# Editing an antibody against ribosomal protein bS6

The target, small ribosomal subunit protein bS6 from Candidatus Collierbacteria: METQYELIALFPTKMNDIMAEKTLADLSKASKFKVVEVDKWGIKQLAYPIKKETKAYYLRLVIEGGDTKTLANSLKLDESLLRHLLVKSDAKVPAKKAVKVGKETK

The starting antibody Fv: VH: DVKLVESGGGLVKLGGSLKLSCAASGFTISDYDMSWVRQTPEKRLELVATIFDVLNKTYHPDTMKGRFTISRDNAKNTLYLQMSSLKSEDTALYYCARIAPAPGVYFDYWGQGTTLTVSS VL: DVVMTQTPLSLPVSLGDPASISCRSSQSLLDLRGNTNLHWYLQKPGQSPKLLIYKASNRASGVPDKFSGSGSGTDFTLKISRVEAEDQGVYFCSQGINFPLTFGGGTKLEIK

The predicted pose of the binder on its target:
């Protein structure tokens, strides 16, 4: 079982949502990650402004198997993101796939 | 060498259905975002559909929504466009195109196209 | 949708002369990463479109340096320093900043 990570990224609200998703997926794949899940958390108010933005578009990916150092460097250099968080998933509880949009059996 | 070959075009009556195919070679189709783009008799280019490699998410412009469905068969390395409820304005040359694996959205390779003619 | 307007629609040019094609967008094509998402394609007679210029000024592989793209924001230009017979065809600009991706109406370049 490949090590899984959560990647949470905040984009300016003027960023097109399809383009934000593509951007984050492309960066992950360039770092050799497989994208397992994409969750659109939507536009949320920030507790504090970031780069003069008071709201952000939140996007969460579940990714696995890639080079975390390469991805972290790419995310740091990408001017289209307000913030990112890349964290290792806790494997102590068996992960259940997010199936709200899939055809999975209940 | 990257190559895209479309097929399945032809003459179809109003309201009919047709499925186009695009055979890809020289790359793995599931690693790329792919689109269908059509060229009208007036030579205008229009996006018809896009399938993203991540989780096979799809996009259809509003004018195509509900009538056209993009899909792919990764085992056959083939892209498809299922078209239904065809109208005269769907008469066009249909291209399969690959989105470049770089920032931005542009097509680095196009097929030769396959012609759909919708007759009354 | 982002509207792309090309001028001229028809461009007759003498062999060896320079040519210039204009493309305008209804909104800025500059993304937050600093890329200008304006692309040019050439469709030669009887052929499919081929990528010519990407991100406003970058030549695609195999494209000779007589082709140059410039511009920013909403106004863009494709220049051909010396037109030859093999440069005939229809030139399309395209925006890649928002879906649906949209194209200009095309400029037909012909040797007169």
């Amino acid at each position: 079982m490949e090590t899984q990570y959560e990647l949470i990224a905040l984009f300016p609200t003027k960023m097109n949502d399809i383009m934000a998703e593509k951007t984050l997926a492309d960066l992950s794949k360039a770092s050799k990650f497989k994208v397992v899940e994409v969750d659109k958390w939507g536009i949320k108010q920030l507790a504090y402004p970031i780069k003069k933005e008071t709201k952000a578009y939140y996007l969460r990916l579940v990714i696995e198997g890639g080079d975390t150092k390469t991805l972290a460097n790419s995310l740091k250099l990408d001017e289209s993101l307000l913030r990112h968080l890349l964290v290792k998933s806790d494997a102590k509880v068996p992960a259940k796939k997010a199936v709200k949009v899939g055809k999975e059996t209940k | 060498d990257v190559k895209l070959v479309e097929s399945g075009g032809g003459l179809v009556k109003l309201g009919g259905s047709l499925k186009l195919s695009c055979a890809a070679s020289g790359f793995t189709i599931s690693d790329y975002d792919m689109s269908w783009v059509r060229q009208t008799p007036e030579k205008r280019l229009e996006l018809v559909a896009t399938i993203f490699d991540v989780l096979n998410k799809t996009y259809h412009p509003d004018t195509m929504k509900g009538r056209f469905t993009i899909s792919r068969d990764n085992a056959k390395n083939t892209l498809y466009l299922q078209m239904s409820s065809l109208k005269s304005e769907d008469t066009a040359l249909y291209y399969c195109a690959r989105i470049a694996p770089a920032p931005g959205v542009y097509f680095d390779y196009w097929g030769q196209g396959t012609t759909l003619t919708v007759s009354s | 949708d982002v509207v792309m307007t090309q001028t001229p629609l028809s461009l007759p040019v003498s062999l060896g002369d320079p040519a210039s094609i204009s493309c305008r967008s209804s909104q800025s094509l500059l993304d937050l990463r600093g890329n200008t998402n304006l692309h040019w394609y050439l469709q030669k007679p009887g052929q499919s479109p081929k990528l010519l210029i990407y991100k406003a000024s970058n030549r695609a592989s195999g494209v000779p340096d007589k082709f140059s793209g410039s511009g920013s924001g909403t106004d863009f230009t494709l220049k051909i320093s010396r037109v030859e017979a093999e440069d005939q065809g229809v030139y399309f600009c395209s925006q890649g900043i928002n879906f649906p991706l949209t194209f200009g109406g095309g400029t037909k370049l012909e040797i007169k």

The site centers on a target helix that displays hydrophobic Ile18 and Met19, then charged Glu21, Lys22, Asp26 and Lys29. The heavy chain covers much of this helix and the target strand from Val35 to Val38, while the light chain reaches target loops around Pro12 and Asp78. Residues are numbered sequentially along each chain.

Every structure and binding outcome here is computed rather than measured.

## Step 1

How should heavy-chain I99E + light-chain L32Q + F99L bind relative to the starting design?

Result: Binding is predicted to be greatly impaired, so the start is kept.

Light-chain Leu32 rests against target Pro12 and Ser80, and light-chain Phe99 covers target Ile18 and Met19. Heavy-chain Ile99 only grazes target Lys22. The variant cannot be placed reliably, so lost hydrophobic packing is only a plausible explanation.

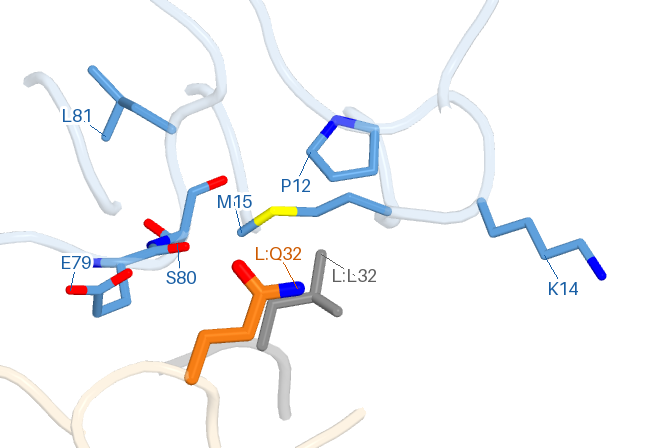
Light-chain L32Q is shown near target Pro12 and Ser80, with the old side chain gray, the new one orange and target residues blue. Only one of the repeated predictions is pictured each time, with dashes for its possible hydrogen bonds; only those that persist from model to model count as bonds in the text.

## Step 2

Will heavy-chain D33V + F52L + D53Q let the antibody engage the target more strongly?

Result: No, the prediction is far weaker binding, and the edits are dropped.

Heavy-chain Asp33 and Asp53 form salt bridges with target Lys22 and Lys29, respectively, while heavy-chain Phe52 lies against target Ile18 and Lys22. No dependable pose emerges. Removing both acids may spoil the charge match with the helix.

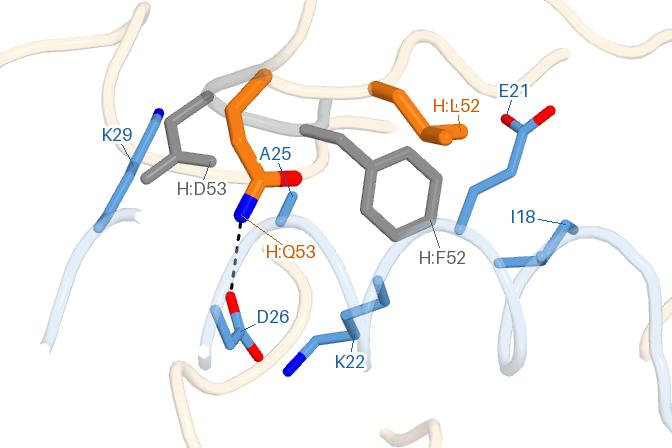
Heavy-chain D53Q + F52L appear with target Ile18, Lys22 and Lys29.

## Step 3

True or false: would heavy-chain Y59F + G104R + light-chain G96L favor binding?

Result: False; predicted binding is about the same, and the start stays.

Heavy-chain Phe59 meets target Ile18 as tyrosine does, suggesting the hydroxyl is dispensable. Heavy-chain Arg104 finds no lasting partner, and light-chain position 96 still only brushes target Met19. New contacts from heavy-chain Pro101 and Ala102 to target Asp26 bring no net gain.

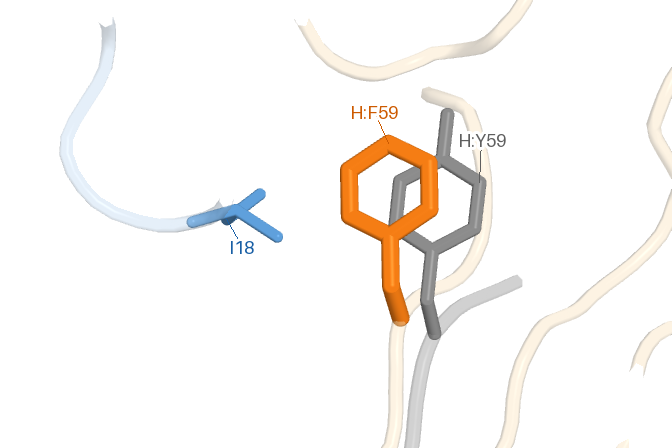
Heavy-chain Y59F sits beside target Ile18.

## Step 4

Is the heavy-chain F52I + I99T + light-chain F99I variant a stronger binder?

Result: No, it is modelled as much weaker and is set aside.

Heavy-chain Phe52 and light-chain Phe99 both contact target Ile18. Branched isoleucines may be poor substitutes for these broad rings, though the variant's placement is too uncertain to tell.

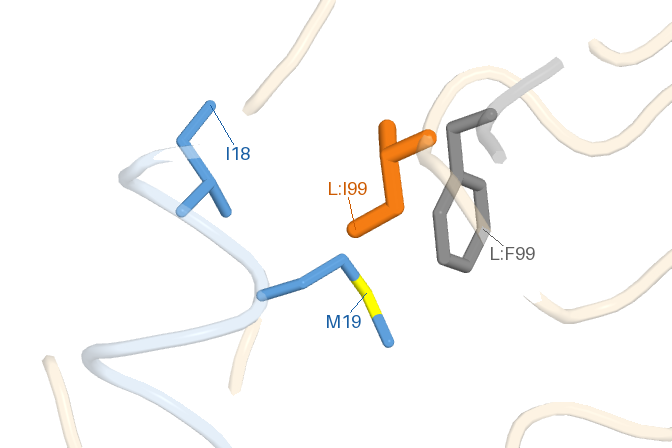
Light-chain F99I is drawn with target Ile18 and Met19.

## Step 5

Is heavy-chain L55M + V105L + light-chain R33S predicted to make the better binder?

Result: No, it is predicted to be far worse, so the start remains.

Heavy-chain Leu55 lies along target Val36 to Val38, and heavy-chain Val105 touches target Met19 and Lys22. Serine cannot reproduce the salt bridge from light-chain Arg33 to target Asp78. Without a trustworthy pose, altered shape and lost charge both remain suspects.

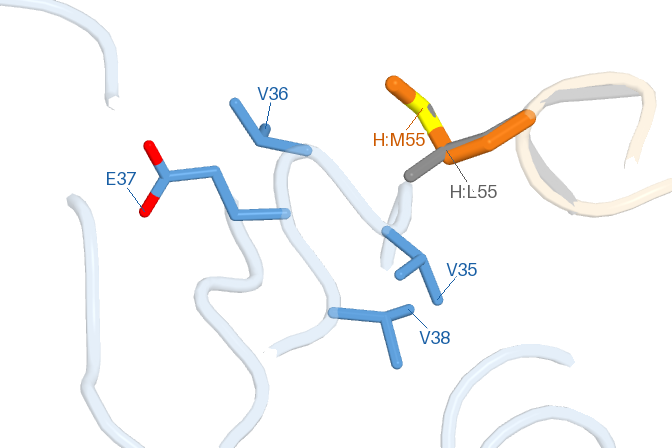
Heavy-chain L55M, laid onto the earlier design's pose, appears beside target Val35 to Val38.

## Step 6

Which binds more strongly, heavy-chain D31E + L55S + K57N or the best design so far?

Result: The best design so far is predicted to bind more strongly and is retained.

On the heavy chain, Glu31 loses the backbone hydrogen bond to target Lys29, and Ser55 gives up most of leucine's strand packing. Heavy-chain Asn57 replaces a salt bridge to target Glu21 with a hydrogen bond. Any of these losses could contribute.

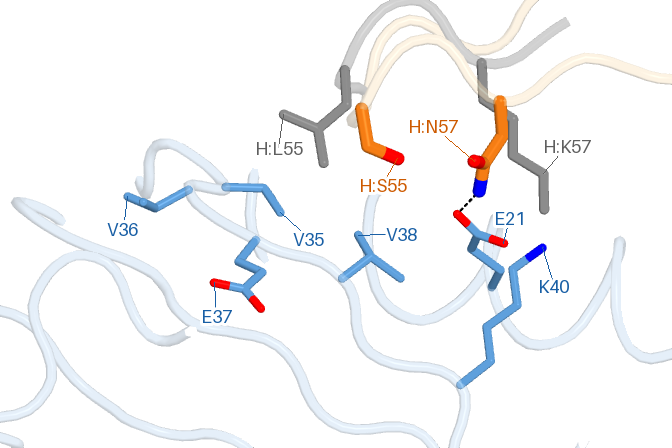
Heavy-chain K57N + L55S are shown with target Glu21, Val38 and Lys40.

## Step 7

What is the expected outcome of heavy-chain D33M + L55W?

Result: Binding is expected to fall sharply, and neither edit is kept.

Methionine cannot make heavy-chain Asp33's salt bridge to target Lys22, and tryptophan may be too bulky for leucine's place on the target strand. The variant has no settled pose in which to check either idea.

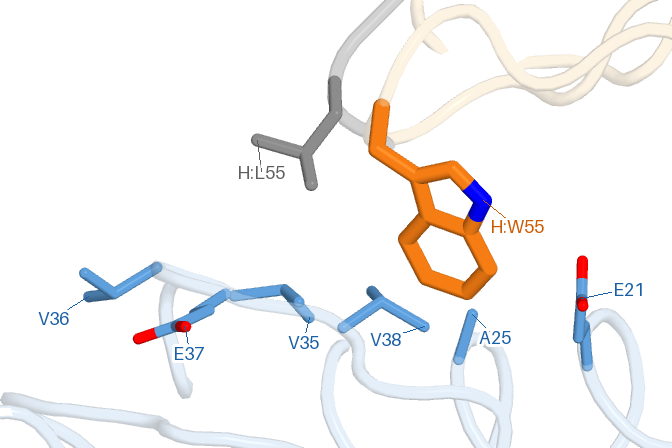
Heavy-chain L55W appears with target Glu21, Ala25 and Val35 to Val38.

## Step 8

Will heavy-chain D53Y + P103F + light-chain N98Q tighten the antibody's hold?

Result: Yes, predicted binding is stronger, and all three edits carry forward.

Heavy-chain Tyr53 gives up the salt bridge to target Lys29 but packs against that residue and target Ala25. It also hydrogen-bonds to target Asp26 and the backbone of Ala25 and Asp26. In CDR-H3, Phe103 reaches target Asp26 and Leu27, where proline has no steady contact. Light-chain Gln98 preserves the contact with target Asn16. Broader coverage of the helix probably explains the gain.

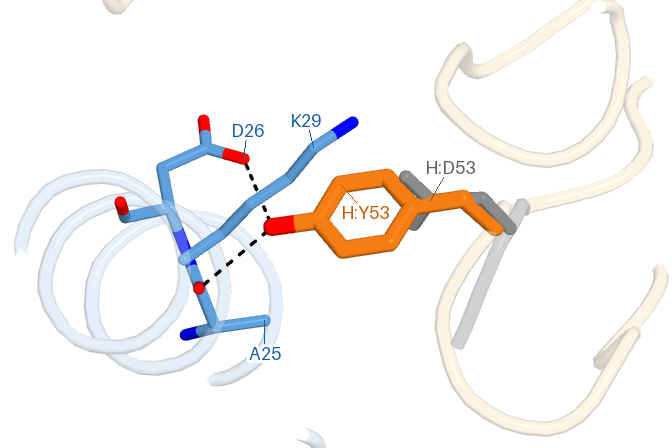
Heavy-chain D53Y is drawn with target Ala25, Asp26 and Lys29.

## Step 9

True or false: would heavy-chain Y32F + Y59L + light-chain G96Y improve on this new best?

Result: False; the edits strongly disfavor modelled binding and are discarded.

Heavy-chain Tyr32 and light-chain Gly96 merely skim target Lys29 and Met19, respectively, whereas heavy-chain Tyr59 leans on target Ile18. Losing that last ring or crowding the glycine's space could hurt, but no reliable complex is available to inspect.

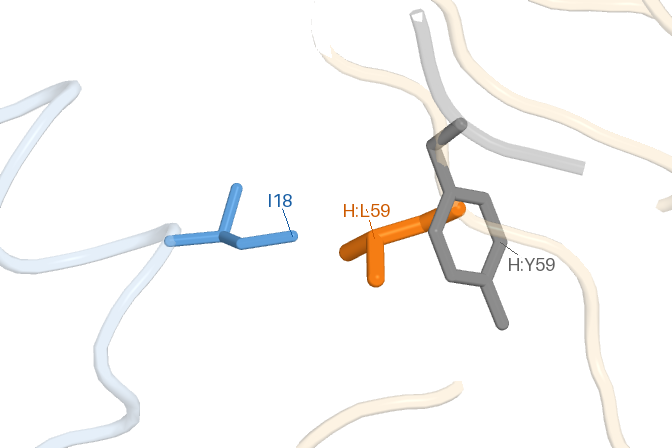
Heavy-chain Y59L is shown beside target Ile18.

## Step 10

Is the light-chain R33N + G96R variant a stronger binder?

Result: No, it is predicted to bind about as well and is not adopted.

Light-chain Asn33 trades the salt bridge to target Asp78 for hydrogen bonds to that residue and the target Glu79 backbone, which may compensate. Light-chain Arg96 hardly meets target Met19. Elsewhere, heavy-chain Phe103 gains contact with target Ala30, while heavy-chain Val105 loses target Lys22.

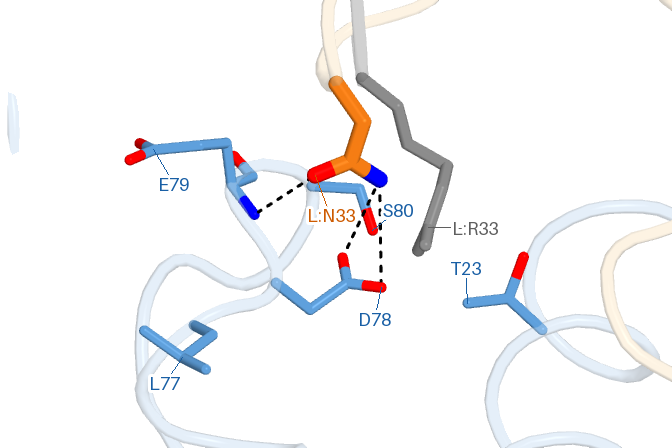
Light-chain R33N appears with target Asp78, Glu79 and Ser80.

## Step 11

Is heavy-chain D33F + Y53N + V54F predicted to give a better binder?

Result: No, it is predicted to be much worse, so the step 8 design stays.

The edits remove the acid paired with target Lys22 and the ring against target Ala25 and Lys29. They also enlarge heavy-chain Val54, which sits against target Ala25 and Val35. Lost contacts and crowding are both possible, as the binding geometry is unresolved.

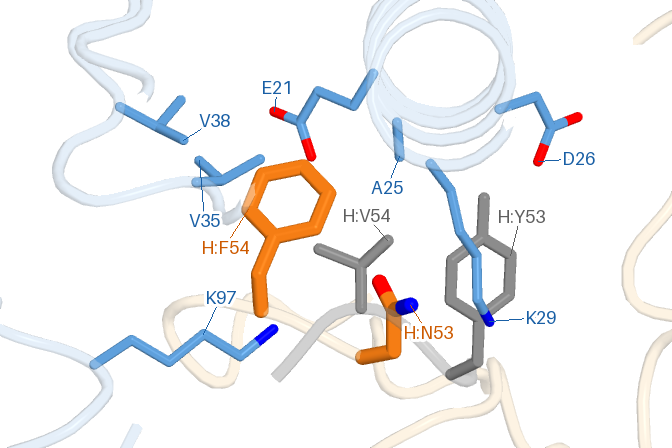
Heavy-chain V54F + Y53N are shown with target Ala25, Asp26, Lys29 and Val35.

## Step 12

How does heavy-chain Y53F + L55E + V105I rank against the best design so far?

Result: The best design so far has far stronger predicted binding and stays.

Heavy-chain Phe53 retains its packing but, lacking a hydroxyl, loses the hydrogen bonds to target Ala25 and Asp26. Heavy-chain Glu55 gains a hydrogen bond to the target Val38 backbone, yet puts an acid against target Glu37. Heavy-chain Ile105 keeps valine's contacts, so the first two edits seem likelier causes.

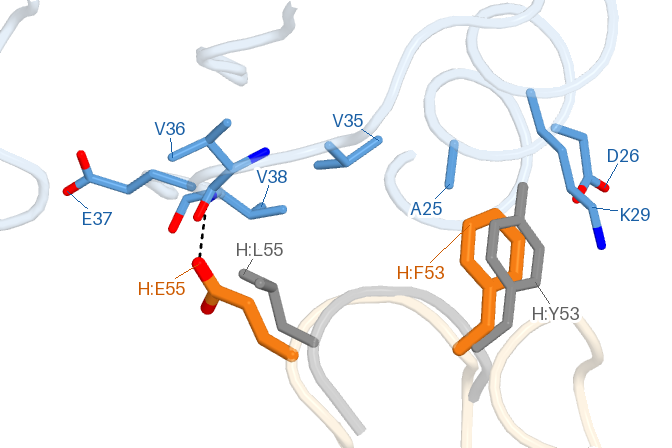
Heavy-chain L55E + Y53F appear with target Ala25, Asp26, Glu37 and Val38.

## Step 13

What should heavy-chain A102L + light-chain I97L do to binding?

Result: Binding is expected to improve, and both edits carry forward.

Heavy-chain Ala102 has no consistent partner, but the longer leucine reaches target Asp26, Lys29 and Ala30. Neighboring heavy-chain Phe103 adds a backbone hydrogen bond to target Asp26 and packing against target Ala30. Heavy-chain Asp33 is also no longer near the like charge of target Asp26. Light-chain position 97 remains marginal at target Met19, so a snugger CDR-H3 is a plausible, though unisolated, cause.

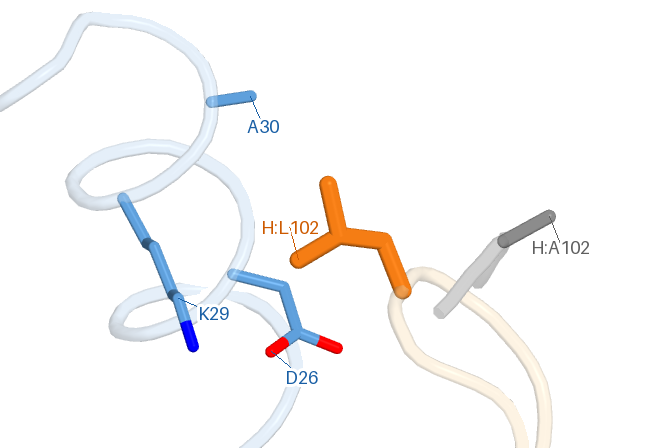
Heavy-chain A102L is drawn with target Asp26, Lys29 and Ala30.

## Step 14

Will heavy-chain F52L + light-chain L32M engage the target more strongly?

Result: No, computed binding is far weaker, and the pair is dropped.

Light-chain Leu32 touches target Pro12, Met15 and Ser80, but methionine keeps only the last. Heavy-chain Leu52 retains target Ile18 and adds target Lys22. Meanwhile, light-chain Gln98 loses target Asn16, and heavy-chain Asp33 again approaches target Asp26. Thinner loop packing and renewed repulsion may both matter.

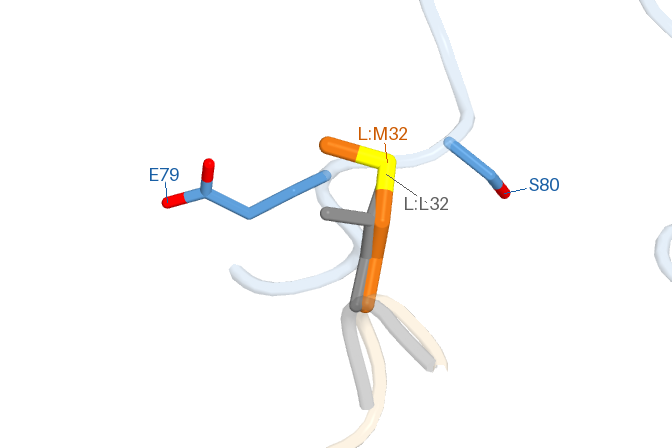
Light-chain L32M is shown near target Glu79 and Ser80, with the old binder laid onto the new pose.

## Step 15

True or false: would heavy-chain K57Q + G104E + light-chain L32Y favor binding?

Result: True; predicted binding improves, and all three edits are kept.

Heavy-chain Gln57 loses the salt bridge to target Glu21 but removes a positive charge near target Lys40. Heavy-chain Glu104, like glycine, only grazes target Lys22, though its charge is complementary. Light-chain Tyr32 meets target Pro12, Met15 and Serine 80 just as leucine does, with a broader surface. Charge balance or fit may improve, but the contacts do not clearly explain the gain.

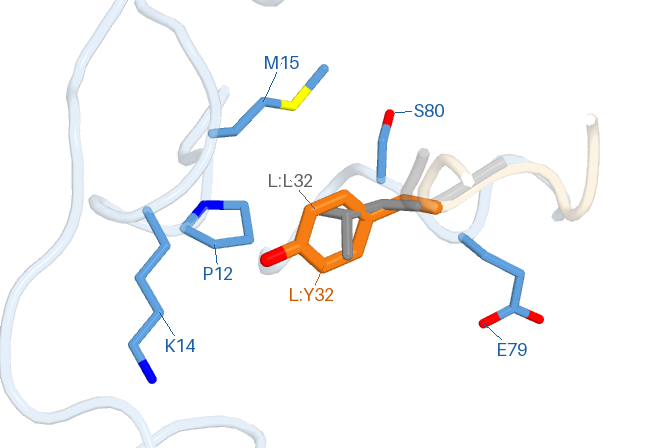
Light-chain L32Y appears with target Pro12, Met15 and Ser80.

## Step 16

Is the heavy-chain D31E + F52L variant a stronger binder?

Result: No, it is modelled as weaker and is left behind.

Heavy-chain Glu31 keeps the backbone hydrogen bond to target Lys29, and heavy-chain Leu52 holds target Ile18 while adding target Lys22. Backbone hydrogen bonds appear elsewhere, but heavy-chain Val105 loses target Lys22. As in step 14, heavy-chain Asp33 nears target Asp26, a possible cost within a mixed picture.

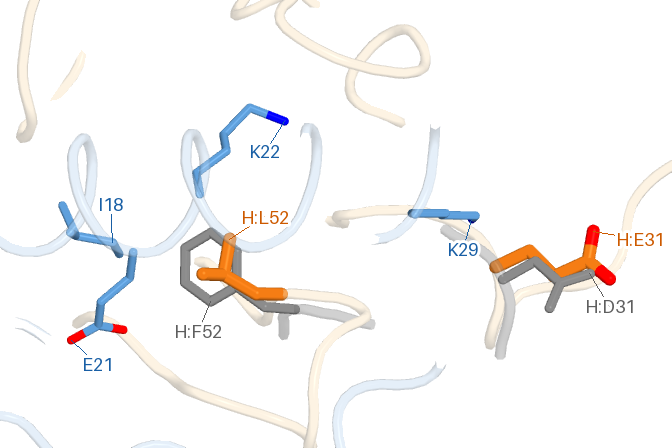
Heavy-chain F52L + D31E are drawn with target Ile18, Lys22 and Lys29.

## Step 17

Is heavy-chain L55M + Y59A + light-chain F99P predicted to bind better?

Result: No, it is predicted to be worse, and the edits are not kept.

Heavy-chain Ala59 and light-chain Pro99 both give up packing against target Ile18, although the proline touches target Asn16 and Met19. Heavy-chain Met55 loses target Val38, and CDR-H3 loses contacts with target Lys29 and Ala30. A new hydrogen bond from heavy-chain Gln57 to target Glu21 apparently cannot compensate.

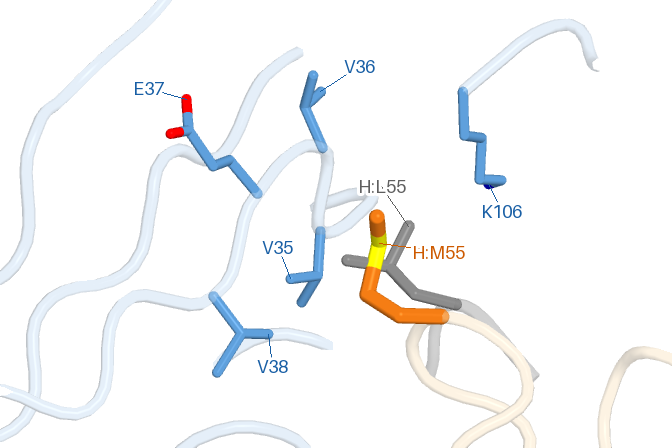
Heavy-chain L55M is shown with target Val35 to Val38.

## What this target wants

The best design overall comes from step 15 and is predicted to bind far better than the start. It carries heavy-chain D53Y + K57Q + A102L + P103F + G104E and light-chain L32Y + I97L + N98Q.

Its sequence: VH: DVKLVESGGGLVKLGGSLKLSCAASGFTISDYDMSWVRQTPEKRLELVATIFYVLNQTYHPDTMKGRFTISRDNAKNTLYLQMSSLKSEDTALYYCARIAPLFEVYFDYWGQGTTLTVSS VL: DVVMTQTPLSLPVSLGDPASISCRSSQSLLDYRGNTNLHWYLQKPGQSPKLLIYKASNRASGVPDKFSGSGSGTDFTLKISRVEAEDQGVYFCSQGLQFPLTFGGGTKLEIK

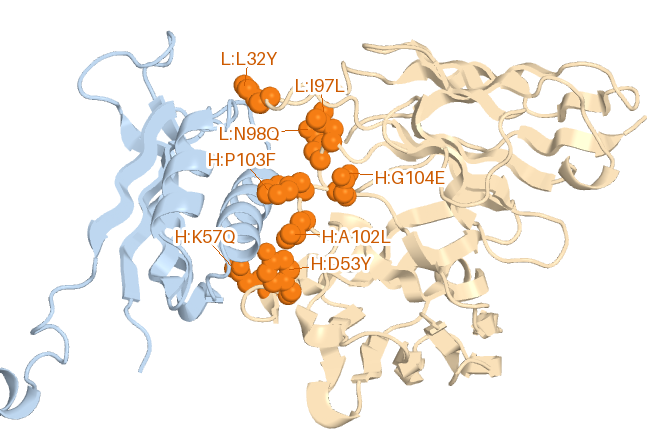
The final complex shows the target in pale blue and the binder in pale orange, with side chains that differ from the start as orange spheres.

The predictions favor broad packing along the target helix, anchored by polar contacts. Heavy-chain Tyr53 supplies both a ring and hydrogen bonds, while large hydrophobic side chains at heavy-chain 102 and 103 cover the target around Asp26 and Ala30. Target Ile18 and Met19 appear best served by aromatic rings at heavy-chain 52 and 59 and light-chain 99. Heavy-chain Asp33 pairs with target Lys22, which heavy-chain Val105 also contacts.

On the flanks, the models favor aliphatic heavy-chain Val54 and Leu55 against the target strand, light-chain Tyr32 against the target loops, and a salt-bridging or hydrogen-bonding partner for target Asp78 at light-chain 33.

They argue against shrinking the rings around target Ile18, making heavy-chain Asp33 hydrophobic, removing heavy-chain Tyr53's hydroxyl, or replacing heavy-chain Leu55. Because every step combines edits, each of these preferences remains an inference.